# Fitting a helical minibinder to ribosomal protein bS20

A lone glutamate stands among the arginines, lysines and nonpolar side chains of this largely helical binding site. The target is small ribosomal subunit protein bS20 from Flavobacterium johnsoniae, and the binder is a 74-residue minibinder with two helices.

Target sequence: MANHKSALKRIRSNEKRRVLNRYQHKTTRNAIKALRLATDKSDAAAKLSTVISMIDKLAKKNIIHDNKASNLKSKLTKHVAKL

Starting binder: SEDELYAELSRLTAEYERRVKELFDELDRVIRSGRLSGEAVADHERKLQALQRDYARRAAVLEARIDRAILRNL

Folding the sequences together gives this model.
């Protein structure tokens, strides 16, 4: 009983962290979609490094696996190069 | 379509977040009424974990479909 305030703090903190991770993942997916749909090479190239950084952060947080992150970065880079 | 998958995931996530809010509101009522106990905390955790597992399973299906669509169109 005396430790339930500590348990409640942990429960709320863990849920806040999960919410932030979902938001970051959603934001990254939206950025990937925008980059994929871009038609101007110069614009896409300017955004590519930012999107790669976002993907790397998801992998660092274990939100996505390292091999998925590598695959996404490789394919996005090739996509922009072909514009 | 990919847009339909995003919308479907958004609806699933919103429903999950609403149910989580209901669980925390219920817990807050227990606290305010002076009925908090180790059992009440454990019950809250069981219900939250069940929601998390269900959401994770259903969201993973949609996320895999979205990822495949992204990779197919790259």
């Amino acid at each position: 009983m005396a430790n339930h305030k500590s348990a409640l703090k942990r429960i709320r903190s863990n849920e806040k962290r999960r919410v932030l991770n979902r938001y970051q993942h959603k934001t990254t997916r939206n950025a990937i979609k925008a980059l994929r749909l871009a038609t101007d090479k110069s614009d896409a190239a300017a955004k590519l490094s930012t999107v790669i950084s976002m993907i790397d952060k998801l992998a660092k947080k274990n939100i996505i696996h390292d091999n998925k992150a590598s695959n996404l970065k490789s394919k996005l880079t090739k996509h922009v190069a072909k514009l | 379509s990919e847009d339909e998958l995003y919308a479907e995931l958004s609806r699933l996530t919103a429903e999950y977040e609403r149910r989580v809010k209901e669980l925390f509101d219920e817990l807050d009522r227990v606290i305010r009424s002076g009925r908090l106990s180790g059992e009440a905390v454990a019950d809250h955790e069981r219900k939250l974990q069940a929601l998390q597992r269900d959401y994770a399973r259903r969201a993973a299906v949609l996320e895999a479909r979205i990822d495949r669509a992204i990779l197919r169109n790259l």

All complexes here are computer models, and their binding outcomes are predicted rather than measured. Each variant introduces mutations into the template, the best binder so far.

## Glutamate in place of Tyr6

Tyr6, on the binder's first helix, lies against the target's Arg29 and Lys33. What happens when glutamate replaces the ring?

The mutation is predicted to boost binding greatly, and this variant becomes the template. Glu6 forms salt bridges with both residues, which probably favor a complementary charge over an aromatic surface. The binder's Ile70 also settles against them, while its Asp3 loses a bridge to Lys33.

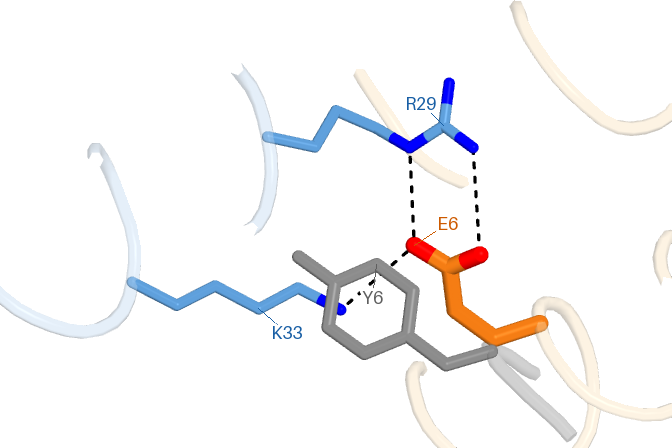
Glutamate (orange) in place of Tyr6 (gray), with the target's Arg29 and Lys33 in blue. Throughout, dashed lines are the polar contacts of just the one model drawn; some don't hold up in repeat predictions, and the text doesn't count them.

## Histidine, tyrosine and glutamine in place of Phe24, Leu36 and Ile70

Phe24 covers the target's Ile11, Arg12 and Glu15, Leu36 touches its His4, and Ile70 meets its Arg29 and Lys33. How do three more polar side chains fare?

The variant scores far below the template. His24 only grazes target Ile11, Tyr36 touches target Met1 and His4, and Gln70 hydrogen-bonds to the backbone of target Arg29. Lost nonpolar packing is a plausible cause, though no single mutation can be blamed.

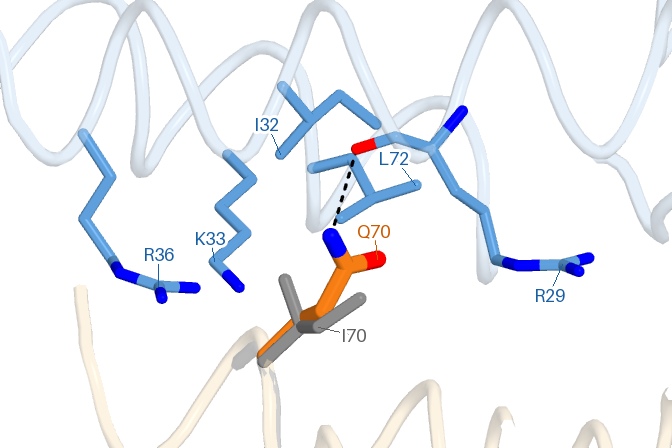
Glutamine in place of Ile70, near the target's Arg29, Ile32 and Lys33.

## Aspartate in place of Ala56

Ala56, on the second helix, has no steady contact with the target. What does an acid do here?

It is predicted to strengthen binding and joins the template. Asp56 forms a salt bridge with target Arg18, which also gains a hydrogen bond from the binder's Tyr16. The added charge pair likely explains the gain.

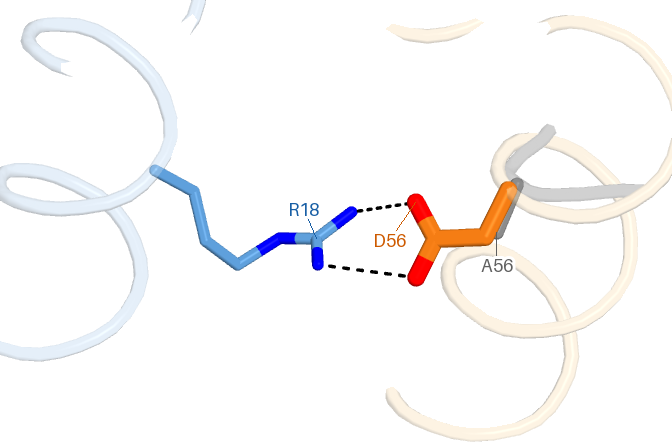
Aspartate in place of Ala56, beside the target's Arg18.

## Proline, phenylalanine and tyrosine in place of Glu45, Leu71 and Leu74

Glu45 pairs with target Arg10 and touches Ile11. Leu71 contacts the target's Asn71, Leu72 and Lys75, and Leu74 its Arg36, Lys75 and Leu76. What follows when all three become rings?

The combination is predicted to be deleterious. Pro45 loses the salt bridge, Phe71 trades target Asn71 for Ile32, and Tyr74 lets go of target Leu76. Proline may also strain the second helix, but these effects cannot be separated.

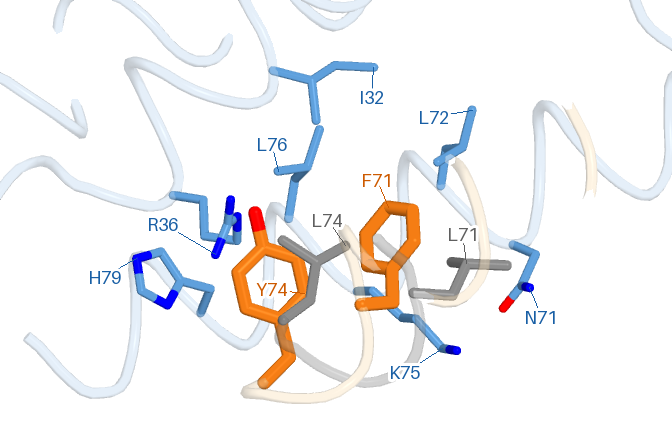
Phenylalanine and tyrosine in place of Leu71 and Leu74, near the target's Ile32, Arg36, Leu72 and Lys75.

## Leucine in place of Val41

Val41, early in the second helix, rests on the target's His4 and Leu8. Does an extra carbon matter?

The mutation is predicted to be neutral, so the template stays. Leu41 keeps only His4, and the binder's Ile31 takes over from its Leu36 against target Leu8, perhaps compensating.

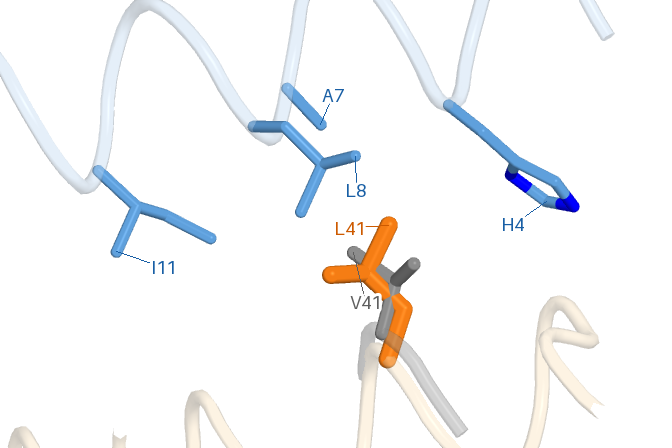
Leucine in place of Val41, near the target's His4 and Leu8.

## Glutamate in place of Arg68

Arg68, late in the second helix, has no regular partner on the target. What does reversing its charge do?

The variant scores level with the template. Glu68 finds no partner either, suggesting that negative charge needs specific placement to count.

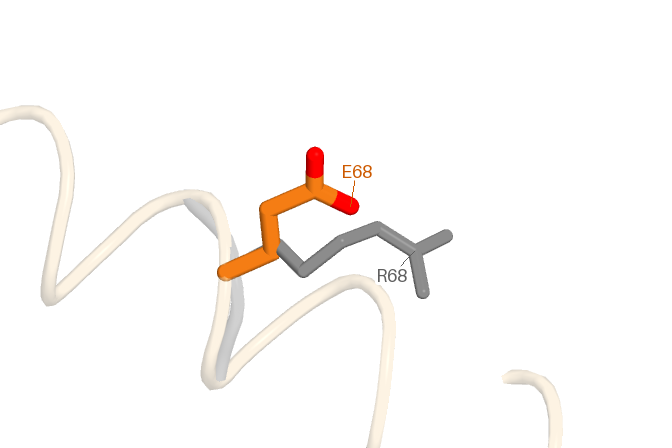
Glutamate in place of Arg68, with no target residue nearby.

## Asparagine in place of Gly38

Gly38 hydrogen-bonds through its backbone to target His4. What comes of adding a side chain?

Asparagine is predicted to be tolerated, without benefit. It merely brushes His4, so the backbone bond appears dispensable.

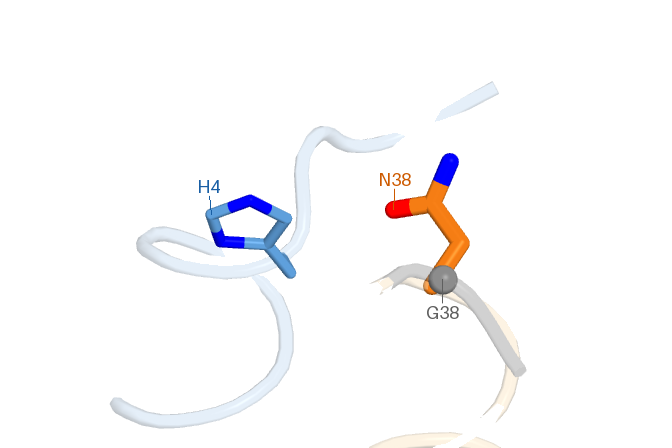
Asparagine in place of Gly38, beside the target's His4.

## Aspartate in place of Glu45

Glu45 reaches the target's Arg10 and Ile11. How does a shorter acid compare?

Predicted binding is about the same. Asp45 still touches Ile11 but loses the bridge to Arg10, which therefore seems to contribute little.

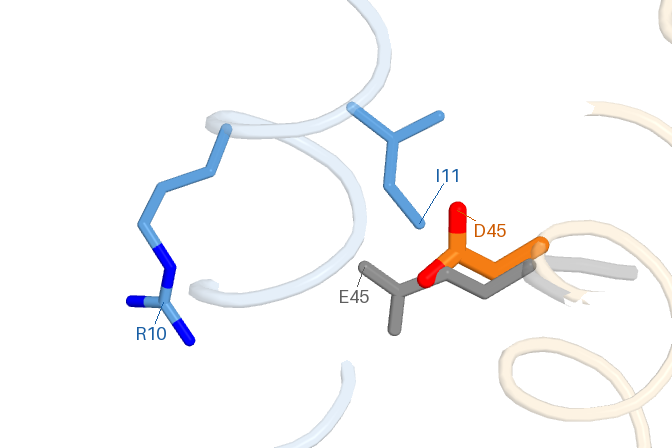
Aspartate in place of Glu45, with the target's Arg10 and Ile11.

## Arginine in place of Lys47

Lys47, on the second helix, makes no lasting target contact. Does the choice of basic residue matter?

The swap is predicted to be neutral, probably because Arg47 also stays out of the interface.

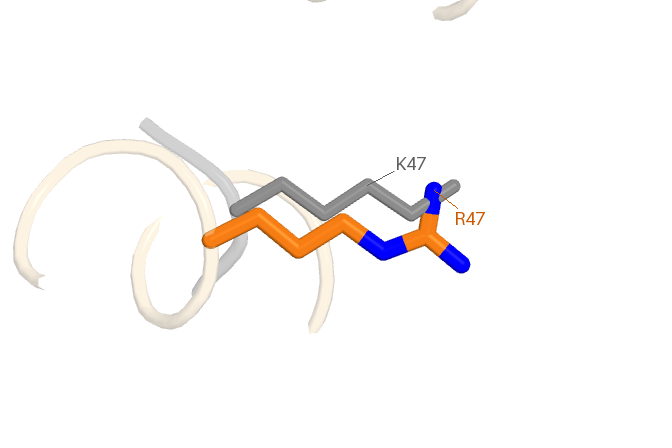
Arginine in place of Lys47, with no target residue close by.

## Tryptophan in place of Asn73

Asn73, near the binder's end, leans on target Arg36. What does a large aromatic ring do there?

The variant scores about even with the template. Trp73 adds contact with target His79, but the binder's Glu6 and Ile70 both release target Lys33, possibly offsetting it.

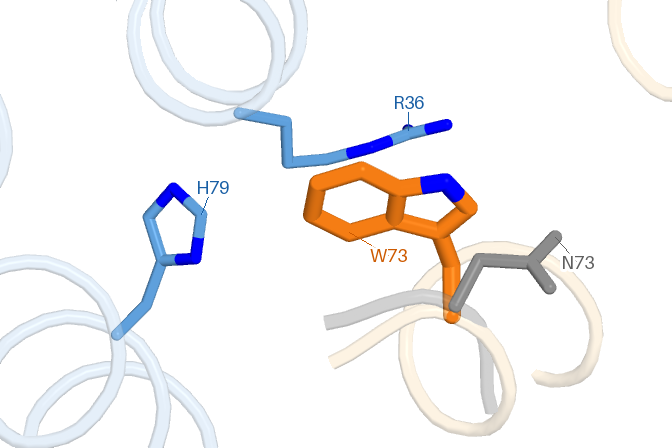
Tryptophan in place of Asn73, with the target's Arg36 and His79.

## Histidine, glutamine and phenylalanine in place of Glu6, Leu48 and Leu71

Glu6 bridges the target's Arg29 and Lys33, Leu48 skims its Ile11 and Glu15, and Leu71 meets its Asn71, Leu72 and Lys75. How does this trio of mutations fare?

It is predicted to weaken binding. His6 touches Arg29 but makes neither salt bridge, Gln48 hydrogen-bonds to Glu15, and Phe71 keeps its neighbors without leucine's backbone hydrogen bond to Lys75. Losing the acid is a likely contributor, although it is not tested alone.

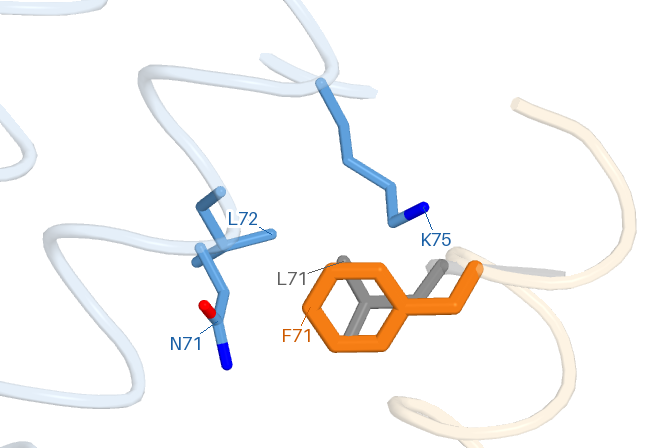
Phenylalanine in place of Leu71, with the target's Asn71, Leu72 and Lys75.

## Histidine in place of Asn73

Asn73 still lies against target Arg36. What about a smaller ring than tryptophan?

Histidine is predicted to be neutral. It keeps the same contact, suggesting that this position accepts varied shapes.

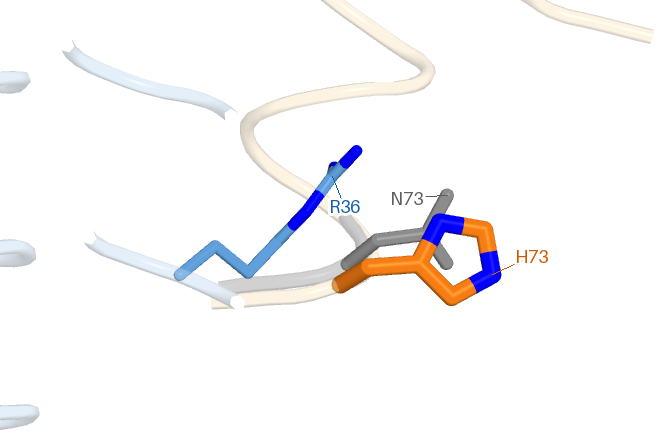
Histidine in place of Asn73, beside the target's Arg36.

## Histidine in place of Gly38

Gly38 offers target His4 only its backbone. What if it offers a ring as well?

The variant scores alongside the template. His38 keeps the backbone bond and adds packing and another hydrogen bond to His4. The contacts do not explain the lack of gain.

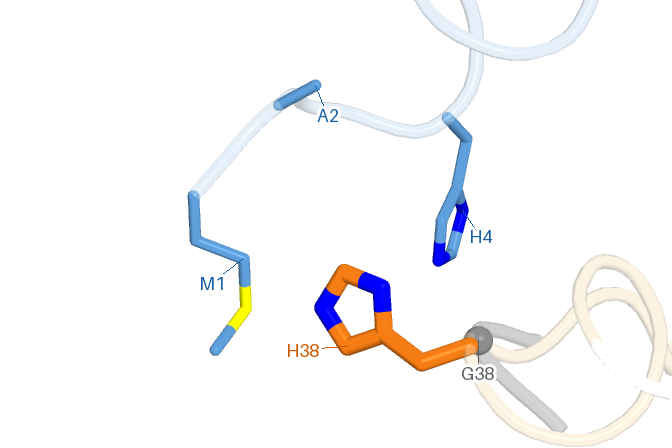
Histidine in place of Gly38, near the target's Met1, Ala2 and His4.

## Alanine in place of Arg57

Arg57 neighbors the binder's Asp56 but has no stable target contact. Does trimming it matter?

The mutation is predicted to be neutral. Ala57 is equally unengaged, so the positive charge here apparently costs little.

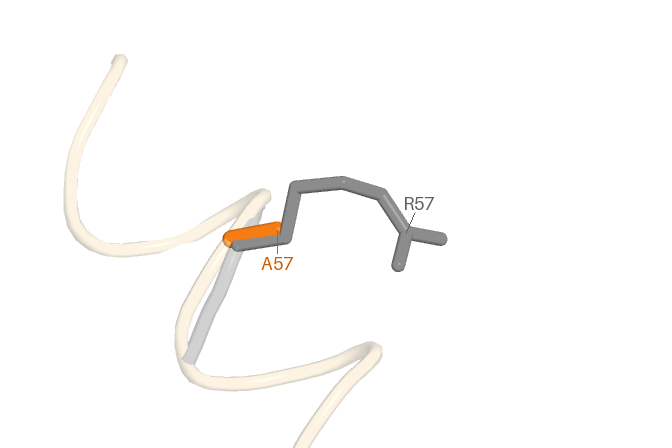
Alanine in place of Arg57, with no target residue in range.

## Glutamine in place of Leu27

Leu27, on the first helix, lightly touches the target's Leu8 and Arg12. How does a polar replacement do?

It is predicted to be tolerated, leaving the template unchanged. Gln27 and the binder's Ile31 both come against target Leu8, with no evident benefit.

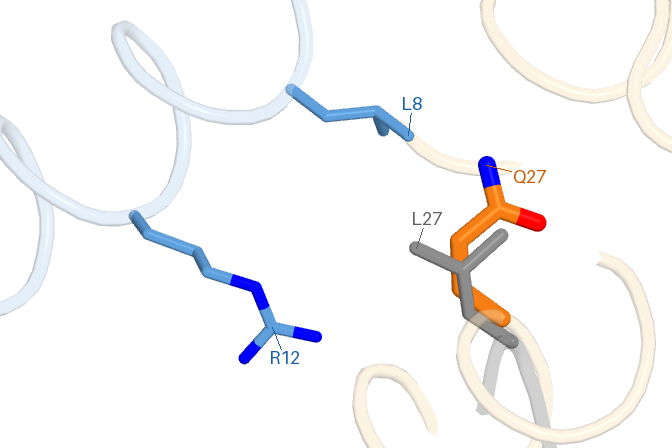
Glutamine in place of Leu27, with the target's Leu8 and Arg12.

## Isoleucine, valine and histidine in place of Leu27, His44 and Leu71

Leu27 grazes the target's Leu8 and Arg12, His44 rests on its Ile11, and Leu71 contacts its Asn71, Leu72 and Lys75. What results from changing all three?

The set is predicted to be advantageous and enters the template. Ile27 fits against Leu8, Val44 makes no steady contact, and His71 hydrogen-bonds to Lys75 while keeping its other neighbors. At target Lys33, the binder's Asp3 replaces Glu6 as the salt-bridge partner. Closer packing or the histidine's polarity may help, but the credit belongs to the set.

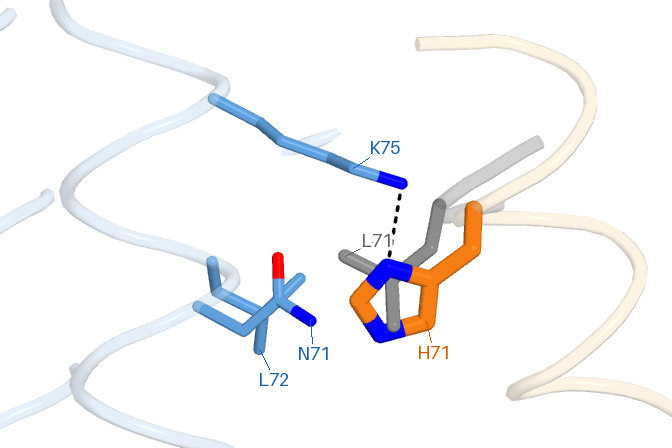
Histidine in place of Leu71, with the target's Asn71, Leu72 and Lys75.

## Methionine in place of Ile31

Ile31, late in the first helix, sits on target Leu8. What does a longer, flexible chain do?

The variant scores on a par with the template. Met31 shifts to target Lys5, apparently an even trade.

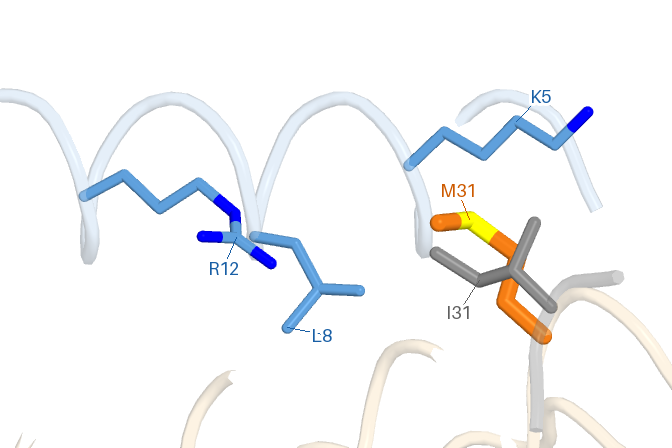
Methionine in place of Ile31, near the target's Lys5, Leu8 and Arg12.

## Tryptophan in place of Asp56

Asp56 pairs with target Arg18. How does a broad ring compare with the charge?

Tryptophan is predicted to diminish binding, so aspartate stays. Trp56 makes only glancing contact with the target's Arg18 and Arg22, and the binder's Gln52 slips off Arg18. Since alanine also scores below aspartate, the salt bridge is probably what matters.

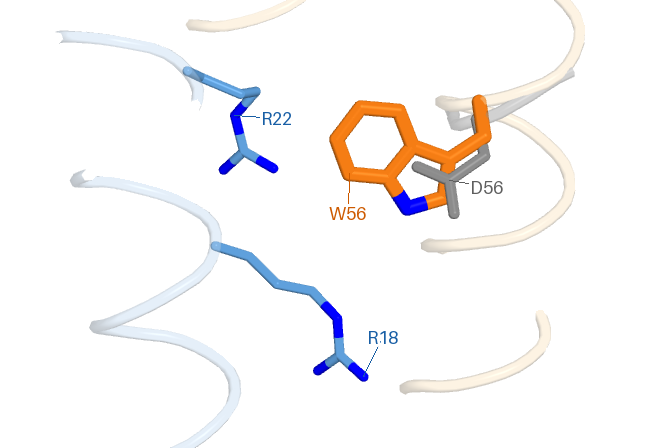
Tryptophan in place of Asp56, with the target's Arg18 and Arg22.

## The resulting binder and the target's preferences

The best design scores far above the start, carrying Glu6, Ile27, Val44, Asp56 and His71.

Its sequence: SEDELEAELSRLTAEYERRVKELFDEIDRVIRSGRLSGEAVADVERKLQALQRDYDRRAAVLEARIDRAIHRNL

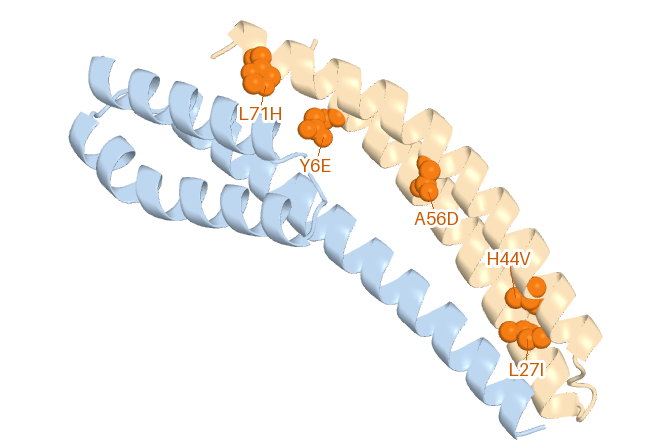
The final complex, with the target pale blue, the binder pale orange and the mutated side chains as orange spheres.

Above all, the predictions favor acids within reach of the target's basic residues: glutamate at binder position 6 for Arg29, and aspartate at 56 for Arg18. The binder's Glu2, Asp3, Glu17, Asp28 and Asp67 form further salt bridges, though none is tested by mutation. Charge changes away from the interface make little predicted difference.

The favored design also covers the target's Leu8 and Ile11 with nonpolar side chains at binder positions 24, 27, 31, 36 and 41, while its Tyr16 and Gln52 hydrogen-bond to the site's lone glutamate, Glu15. Ile27, Val44 and His71 are supported only as a group, and positions 38 and 73 accept several side chains.

The predictions argue against giving up the acid at 6 or 56. More tentatively, since these mutations come only in combinations, they disfavor polar residues at 24 and 70, proline at 45, and large aromatic rings at 71 and 74.